Designing a nanobody against a Cthe-2314-like HEPN domain protein

The target is a Cthe-2314-like HEPN domain-containing protein from an unclassified Microbacterium, possibly just one domain of it: MSHSDHARQLGEVIIAWSNVTDRVERLFIDLADLNDPFVVGVFVEKIRDGQLDEVVHSLAAKLEDSPRDAIRDWIRRVRSARKQRNEYLHGVYLPQRHSDGQEHLYLLGRRVLDRNNATATPAMTKLLSSNLIQLHQELLDLQRRHDELVKEHFPWPVRRSHGEELDL

The starting binder is a 120-residue nanobody: QVQLQESGGGSVQAGGSLRLSCVASGSVSSIKIMDWYRQAPGKQRELVAGIRNNGETGYGDFVKGRFTISRDNAKNTVYLQMDSLKPEDTAVYYCAASLGYLSRKNPDYWGHGTQVTVSS

A model of the two together, with the target as the first chain:
């Protein structure tokens, strides 16, 4: 994978990730059911990215089993995608020119410890475009799945026996 | 901040039609849902119709196909076309907006309401 191709695909992942995190924030807004948009804004600003996932997961406990499980399953996939994304955001990127004249991009990650010999060696991973393509596809599928679960579990309320909308 | 202004209310005979409009201003790109609610004197506020920013719509059961919600994104305006009006549709109609995708008991922003009166 060329350095230019990697940068382009990482940019696509960043954009798609932004759309997934927007949906996490919107789930927080909905499930927290706060009446003051300024207060909501303060919480969203101060809660770290991964912690907001945990808050949404916890707040889903307010829901009936089926929508709760759908949101929690979705959040679990968001957490997994975040771990994969973070692997590409950490470390040092090293372009290497190979004998074939092509540049290959490597990620110099955190050091691997050998505690028996008291050494620490940096892990070097060749970056493959297929891994970024797969992550990008998962993020697009997460967006699609969120929109599907909203339609499936949160249609506009039909009148319930007490004339209430969905209780959150 | 979002501001919502309703218009198009008035008096009409049973069987008639009205079209309500709600213009949103301010941080309109943050809105994910716009709804119409209504409240008759002495009754609880109830959902009439809603529309998500992707065009998906929903209706309260009492609507039974008589009302249609639509949106003009260029004008940041949501419409409620009300046909085959009945005296029981008499109420103040409120526009509401939500910043999230799930319908909720308390939308984030409310308009001031517009009166609809249907005479027999």
């Amino acid at each position: 994978m060329s350095h230019s191709d990697h940068a382009r695909q990482l940019g696509e992942v960043i954009i798609a990730w932004s759309n997934v995190t927007d949906r996490v924030e919107r789930l927080f807004i909905d499930l927290a059911d706060l009446n003051d948009p300024f207060v909501v804004g303060v919480f969203v600003e101060k809660i770290r990215d991964g912690q907001l996932d945990e808050v949404v997961h916890s707040l889903a406990a307010k829901l009936e089993d089926s929508p709760r499980d759908a949101i929690r399953d979705w959040i679990r996939r968001v957490r997994s995608a975040r771990k994969q994304r973070n692997e590409y955001l950490h470390g040092v990127y090293l372009p290497q020119r190979h004998s074939d004249g092509q540049e290959h991009l490597y990620l110099l990650g955190r050091r691997v410890l050998d505690r028996n010999n008291a050494t620490a060696t940096p892990a070097m991973t060749k970056l493959l475009s297929s891994n970024l393509i797969q992550l990008h596809q998962e993020l697009l599928d997460l967006q699609r799945r969120h929109d599907e679960l909203v339609k499936e579990h949160f249609p506009w309320p039909v009148r319930r026996s007490h004339g209430e909308e969905l209780d959150l | 901040q979002v501001q919502l202004q309703e218009s198009g209310g008035g008096s009409v005979q049973a069987g008639g039609s009205l079209r309500l409009s709600c213009v949103a201003s301010g941080s309109v790109s943050s809105i994910k849902i716009m709804d119409w609610y209504r409240q008759a004197p002495g009754k609880q506020r109830e959902l009439v119709a809603g529309i998500r920013n992707n065009g998906e719509t929903g209706y309260g059961d009492f609507v039974k196909g008589r009302f249609t919600i639509s949106r003009d994104n260029a004008k940041n305006t949501v419409y409620l076309q009300m046909d085959s009006l009945k005296p029981e549709d008499t109420a103040v109609y409120y526009c509401a907006a939500s910043l999230g995708y799930l319908s909720r008991k308390n939308p984030d922003y409310w308009g001031h309401g517009t009166q609809v009166t249907v005479s027999s």

Residues are numbered sequentially along each chain, not by an antibody scheme. All structures and effects on binding come from computer prediction, and none is measured.

The target site combines helical surface, including D22, R26, D30 and V150, with loops bearing D33, F154, W156 and P157. At the start, the binder's CDR3 lies across the helices, with Y101 and L102 making backbone hydrogen bonds to target D30 and R104 forming salt bridges with target D30 and D33. In CDR1, K32 pairs with target D22. Binder I33, L47, R52 and E56 gather around target W156.

Each round makes substitutions in the template, the best design so far, and is judged against it. Substitutions always refer to the binder.

1. The first round combines L102I and S103Y in CDR3. L102 rests against target L27, D30, V150 and F154, while S103 only grazes target P155 and L168. Computed binding goes down sharply. The model cannot place the variant reliably, so no new contacts can be read. Adding a branch near the backbone and a large ring next door may disturb the loop, but the effects cannot be separated.

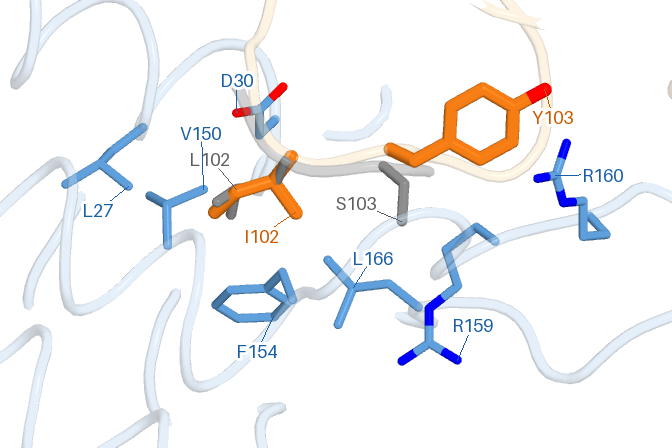
L102I and S103Y near target L27, D30, V150 and F154, with old side chains gray, new ones orange and target residues blue. In every panel, a dashed line is a polar contact in that particular model; some don't hold up in repeat predictions, and the text doesn't count them.

2. S103Y is now paired with E56D in CDR2, where the glutamate lies against target K151 and W156. The variant is less likely to bind, by the model, and its position is uncertain. Aspartate keeps the charge but is one carbon shorter, so lost reach is a possible cause, as is the tyrosine.

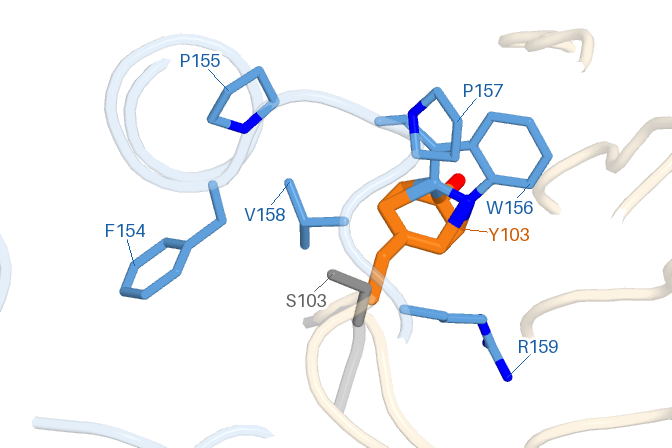
S103Y beside target F154, P155, W156 and P157.

3. This round makes S30R and L99K. Both original residues hydrogen-bond to target R26 through the backbone, and L99 also touches target I29. Predicted binding is much weaker, with no dependable pose. Two new positive charges near an arginine may be repelled, and lysine is a poor stand-in for a leucine in a hydrophobic contact.

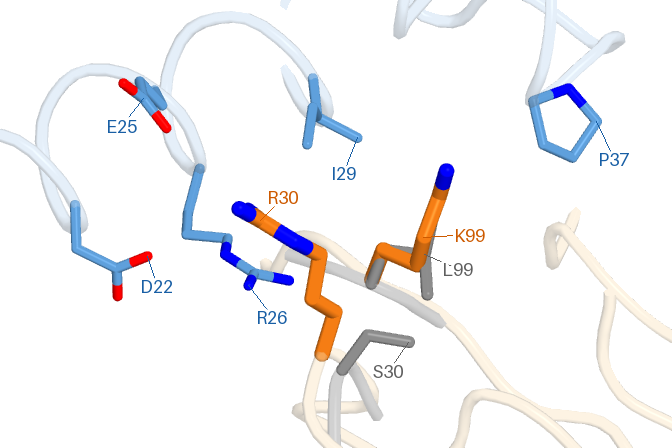
L99K and S30R, overlaid on the template's pose, near target R26 and I29.

4. N54Y, S103Y and D108N come together. N54 has no steady partner, S103 skims target P155 and L168, and D108 skims target I29 and L34. The set is predicted to be harmless, with no clear gain. Y103 settles against target W156 and P157, N108 hydrogen-bonds to target N35, and Y54 finds no lasting contact. The binder also shifts toward target P37, losing the bond from its S30 to target R26 and the salt bridge from its K32 to target D22. Gains and losses may cancel.

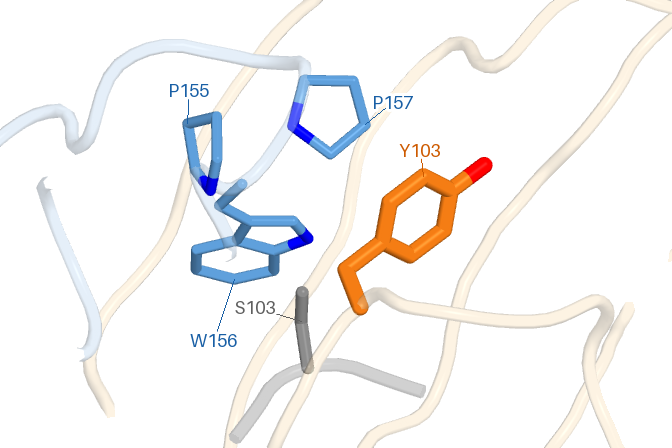
S103Y with target P155, W156 and P157.

5. I51Y and S103L alter two peripheral contacts: I51 brushes target W156, and S103 brushes target P155 and L168. The modelled interface deteriorates badly, and no reliable arrangement emerges. Position 51 usually points into a nanobody's core, where tyrosine might not fit, though the leucine could also contribute.

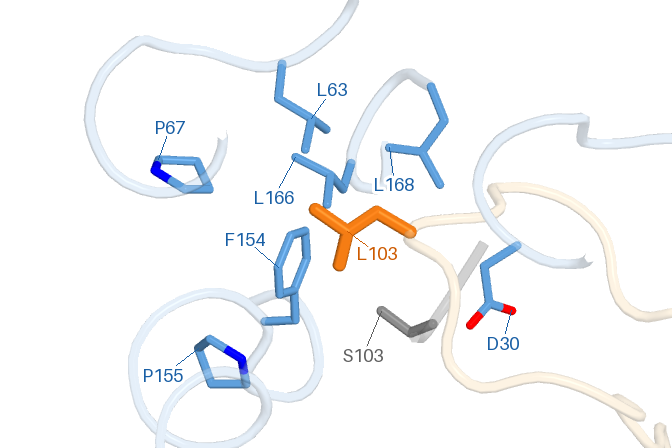
S103L, overlaid on the template's pose, near target F154, P155 and L168.

6. Next are G58K and S103P. G58 is at the edge of target W156, and S103 is at the edge of target P155 and L168. The pair is predicted to be very harmful, leaving the docking unresolved. Replacing glycine and introducing proline both restrict the backbone, which may matter more than these faint contacts.

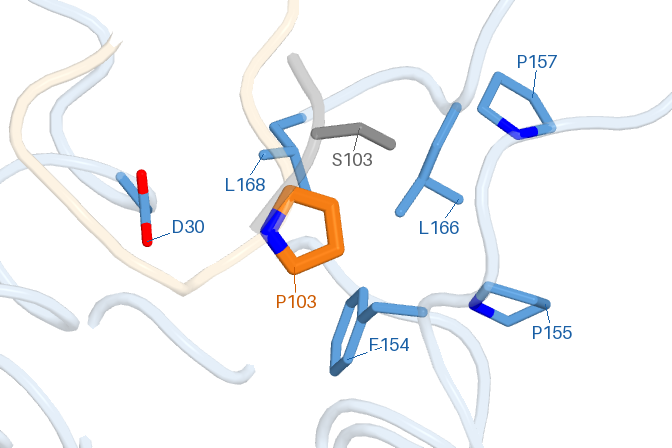
S103P, overlaid on the template's pose, near target F154, P155 and P157.

7. S30P and D35N both fall in CDR1. Binder S30 makes its backbone bond to target R26, while binder D35 hardly reaches target W156. Computed binding drops steeply, and the model settles on no trustworthy pose. Proline could bend the backbone away from that bond, but the lost charge at position 35 cannot be ruled out.

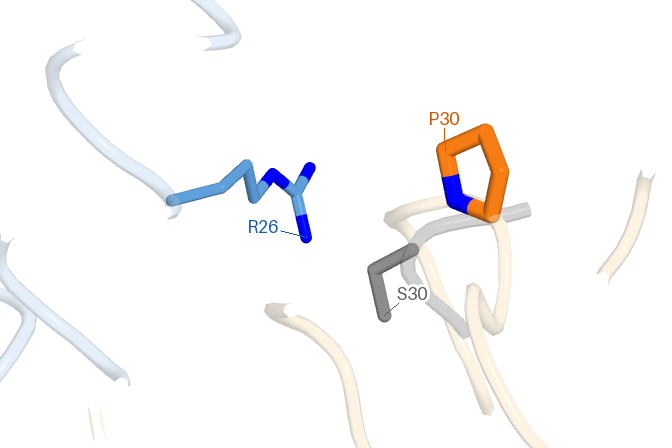
S30P, overlaid on the template's pose, beside target R26.

8. L102I is combined with D108N. L102 contacts target L27, D30, V150 and F154, and D108 lightly touches target I29 and L34. Predicted binding is much stronger, and this variant becomes the template. I102 keeps the backbone bond to target D30 and the contact with F154. N108 hydrogen-bonds to the backbone of target L34 and N35, and binder R104 gains a bond to the same L34. Asparagine can donate hydrogen bonds where aspartate cannot, and it removes a negative charge near an acidic loop. That is a plausible explanation, although neither substitution is tested alone.

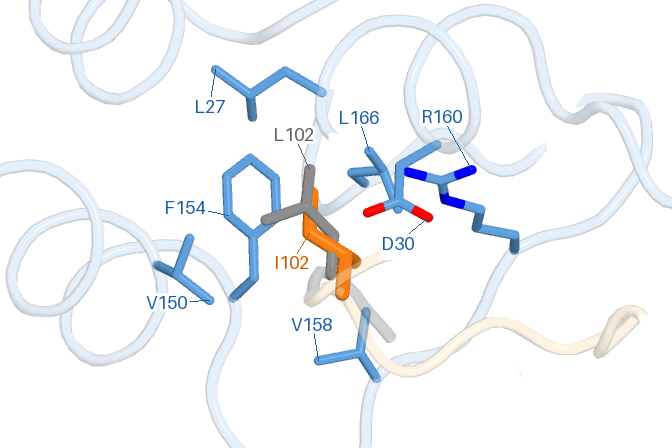
L102I among target L27, D30, V150 and F154.

9. The new template receives G58T and Y101W. G58 borders target W156. Y101 sits against target R26, H146 and V150, with a backbone bond to D30. By the model, this variant is far less likely to bind, and it cannot be positioned with confidence. Tryptophan may be too large for the tyrosine's space, or position 58 may have little tolerance for a side chain.

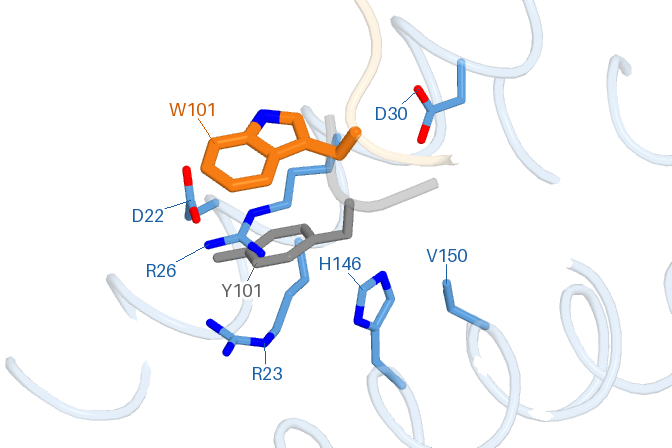
Y101W near target R26, D30, H146 and V150.

10. L99E, N106A and N108D all change CDR3. In this template L99 bonds to target R26 and touches V40, N106 leans on target N35, and N108 bonds to the backbone of target L34 and N35. The modelled interface deteriorates severely, with no credible pose. N108D removes a hydrogen-bond donor, and two added carboxylates near the target's acidic residues probably compound the problem.

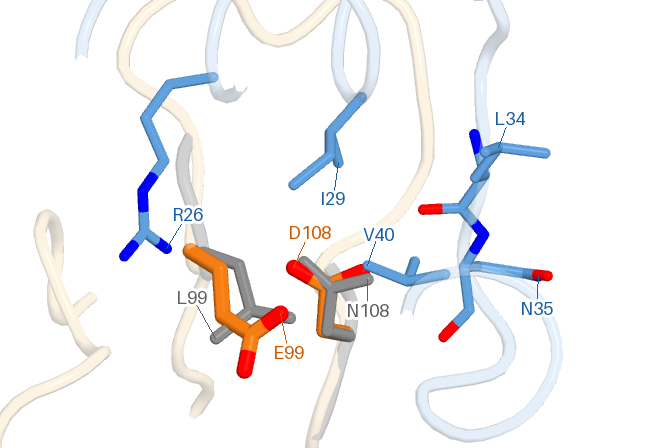
N108D and L99E, overlaid on the template's pose, near target R26, L34, N35 and V40.

11. This round tries G58S, beside target W156, with N106H, where the asparagine rests on target N35. Computed binding goes down a long way, and the placement is unreliable. A third replacement of G58 has now accompanied a loss, suggesting that glycine matters there, though histidine might also fit poorly at 106.

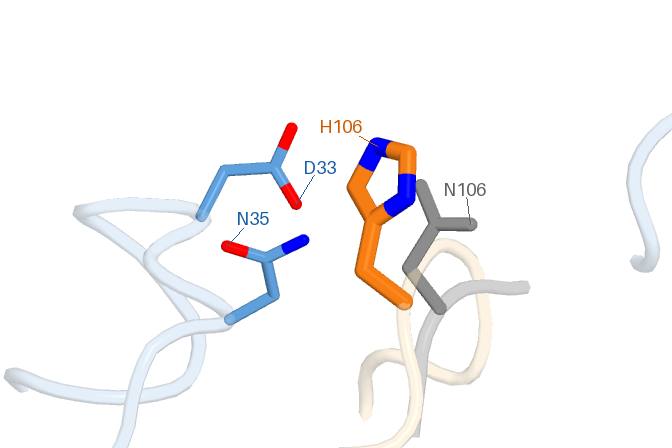
N106H beside target D33 and N35.

12. The substitutions are S30E, I33L and R104K. Binder S30 bonds to target R26, and binder I33 touches target W156. R104 bridges target D30 and D33 and bonds to the backbone of L34. Predicted binding is weaker. Binder L33 still meets W156, but binder E30 touches target P37 instead of bonding to R26. K104 keeps just the D33 salt bridge and touches target L168. Lysine's single amine probably cannot serve as many partners as arginine's broad guanidinium group.

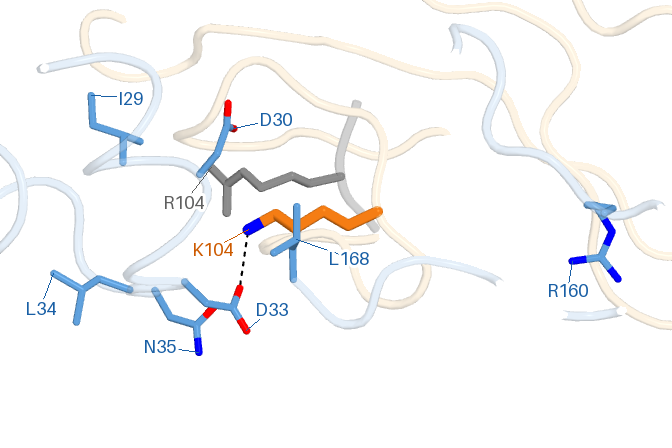
R104K near target D30, D33, L34 and L168.

13. D35I, N54Y and S103Y are made together. Binder D35 grazes target W156, N54 has no steady contact, and S103 now rests on W156. The modelled interface improves, and this variant becomes the template. Y103 lies against target W156 and P157, Y54 reaches target D147, and I35 still only grazes W156. Binder E56 gains a hydrogen bond to W156, while binder R52 and D61 pick up target V150 and R159, respectively. An aromatic ring suits a tryptophan and proline surface, but S103Y also appears in losing and neutral rounds, so any benefit seems to depend on context.

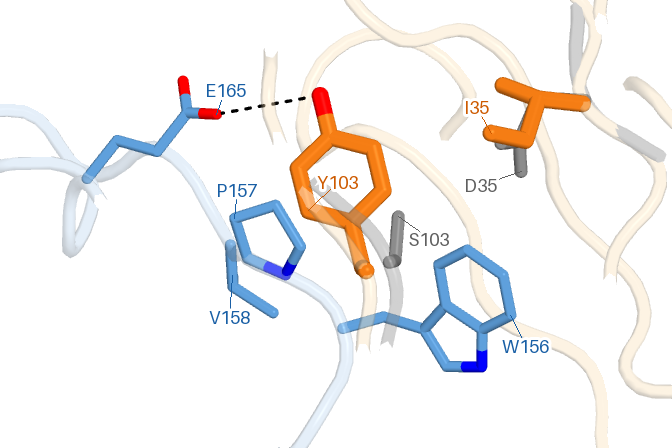
S103Y and D35I near target W156 and P157.

14. R52N, L99K and Y103V follow. R52 touches target V150 and W156 and bonds to the backbone of F154. L99 contacts target R26 and V40, and Y103 covers target W156 and P157. The combination is predicted to be highly harmful, and no dependable complex results. Two shorter side chains probably leave W156 less covered, while position 99 again trades a hydrophobic group for a charge.

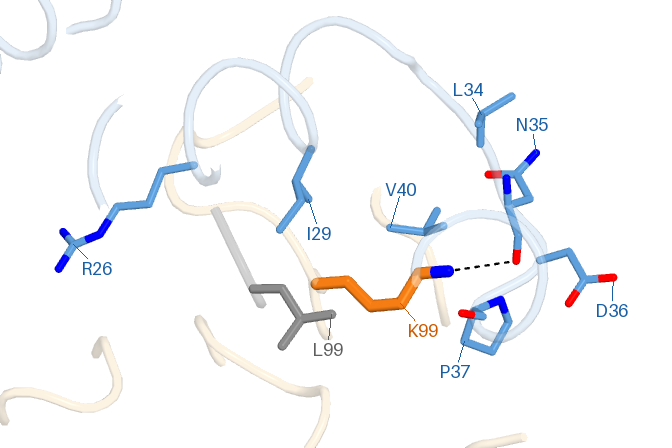
L99K near target R26, I29 and V40.

15. I35H, G100E and N106T replace three residues with only faint contacts, to target W156, to target R26 and D30, and to target N35, respectively. The variant is much less likely to bind, by the model, which finds no convincing pose. The old contacts explain little, but glutamate at 100 could crowd the loop and repel target D30.

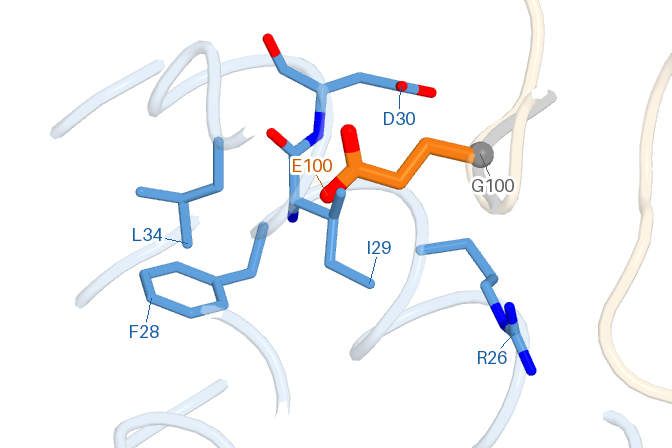
G100E, overlaid on the template's pose, near target R26, I29 and D30.

16. I33V and R52K are both conservative. Binder I33 and R52 touch target W156, and R52 also meets target V150 and the backbone of F154. Computed binding falls substantially. Both new residues still touch W156, and K52 keeps the F154 bond. However, target V150 loses its contacts with binder positions 52 and 101, and Y54 leaves target D147. The smaller side chains may support the neighboring contacts less well.

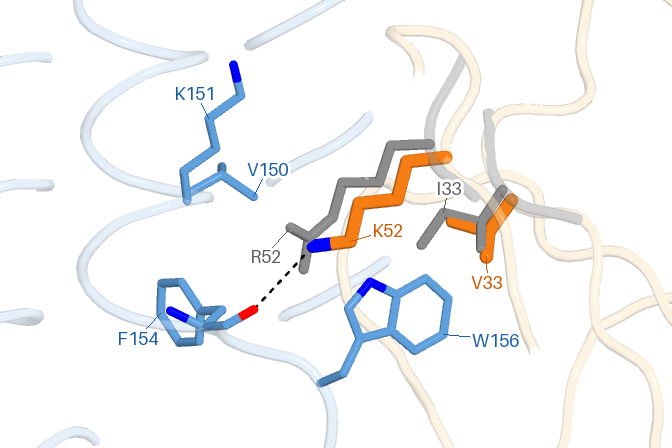
R52K and I33V near target V150, F154 and W156.

17. This round pairs E56V with N108M. E56 lies against target K151 and hydrogen-bonds to W156, while N108 bonds to the backbone of target L34 and N35. Predicted binding is far weaker, and the binder's location is in doubt. Neither new side chain is suited to making those hydrogen bonds, which is a likely reason.

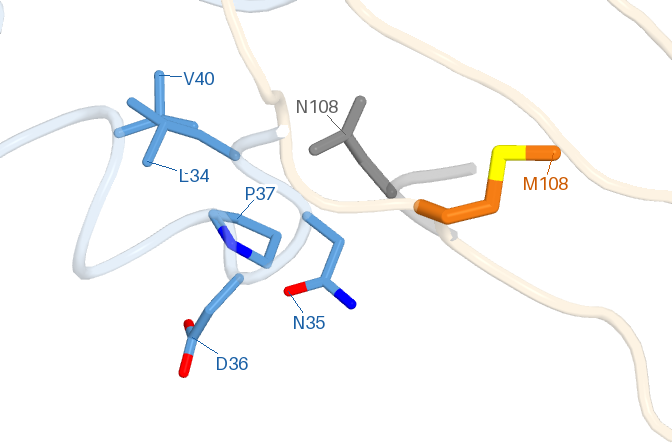
N108M, overlaid on the template's pose, near target L34, N35 and P37.

18. T57D, G58K and Y103F change residues around target W156. T57 and G58 just brush it, while Y103 rests on it and on target P157. The modelled interface deteriorates greatly. D57 has no steady partner, K58 bonds to the backbone of target P155, and F103 retains only W156. Binder I33, L47 and R52 lose target W156, P157 and V150, respectively. The lysine's new bond may come at the cost of the surrounding fit.

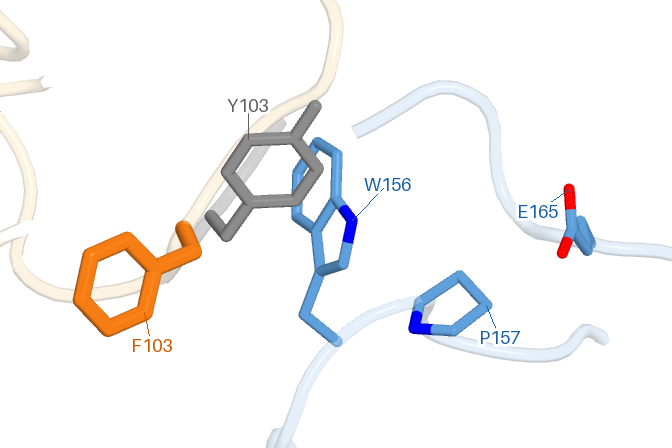
Y103F beside target W156 and P157.

The best design is the template from round 13, carrying D35I, N54Y, L102I, S103Y and D108N: QVQLQESGGGSVQAGGSLRLSCVASGSVSSIKIMIWYRQAPGKQRELVAGIRNYGETGYGDFVKGRFTISRDNAKNTVYLQMDSLKPEDTAVYYCAASLGYIYRKNPNYWGHGTQVTVSS

Its predicted binding is much stronger than that of the starting nanobody, although confidence in the modelled interface is only moderate.

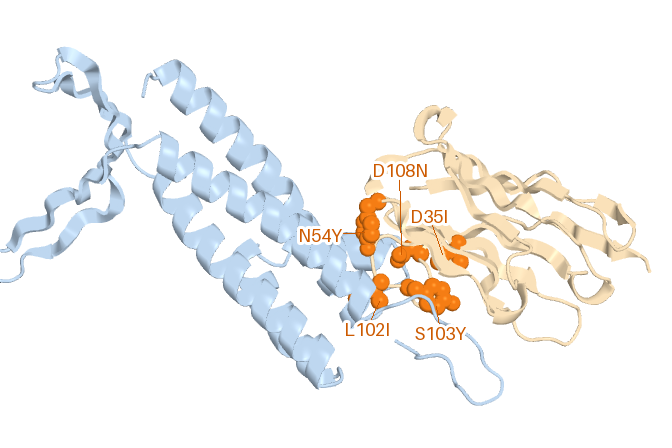
The whole final complex, with the target pale blue, the binder pale orange and side chains that differ from the start as orange spheres.

What does this target want from a binder? On the helices, the predictions favor a hydrophobic leucine at binder position 99, tyrosine at 101 and isoleucine at 102, with backbone bonds to target R26 and D30. At the acidic stretch and adjoining loop, they favor arginine at 104 for target D30 and D33, and a neutral hydrogen-bond donor, asparagine, at 108 for target L34 and N35. Around target W156 and P157, they favor close coverage by binder I33, L47, R52, E56 and Y103. Binder S30 and K32 hold target R26 and D22, while Y54 reaches target D147.

The predictions disfavor charge at binder position 99, replacing S30, G58 or G100, enlarging Y101, shortening E56, and swapping R52 or R104 for lysine. Because every round changes several residues, these preferences are inferences from combinations, and none is established for a single substitution.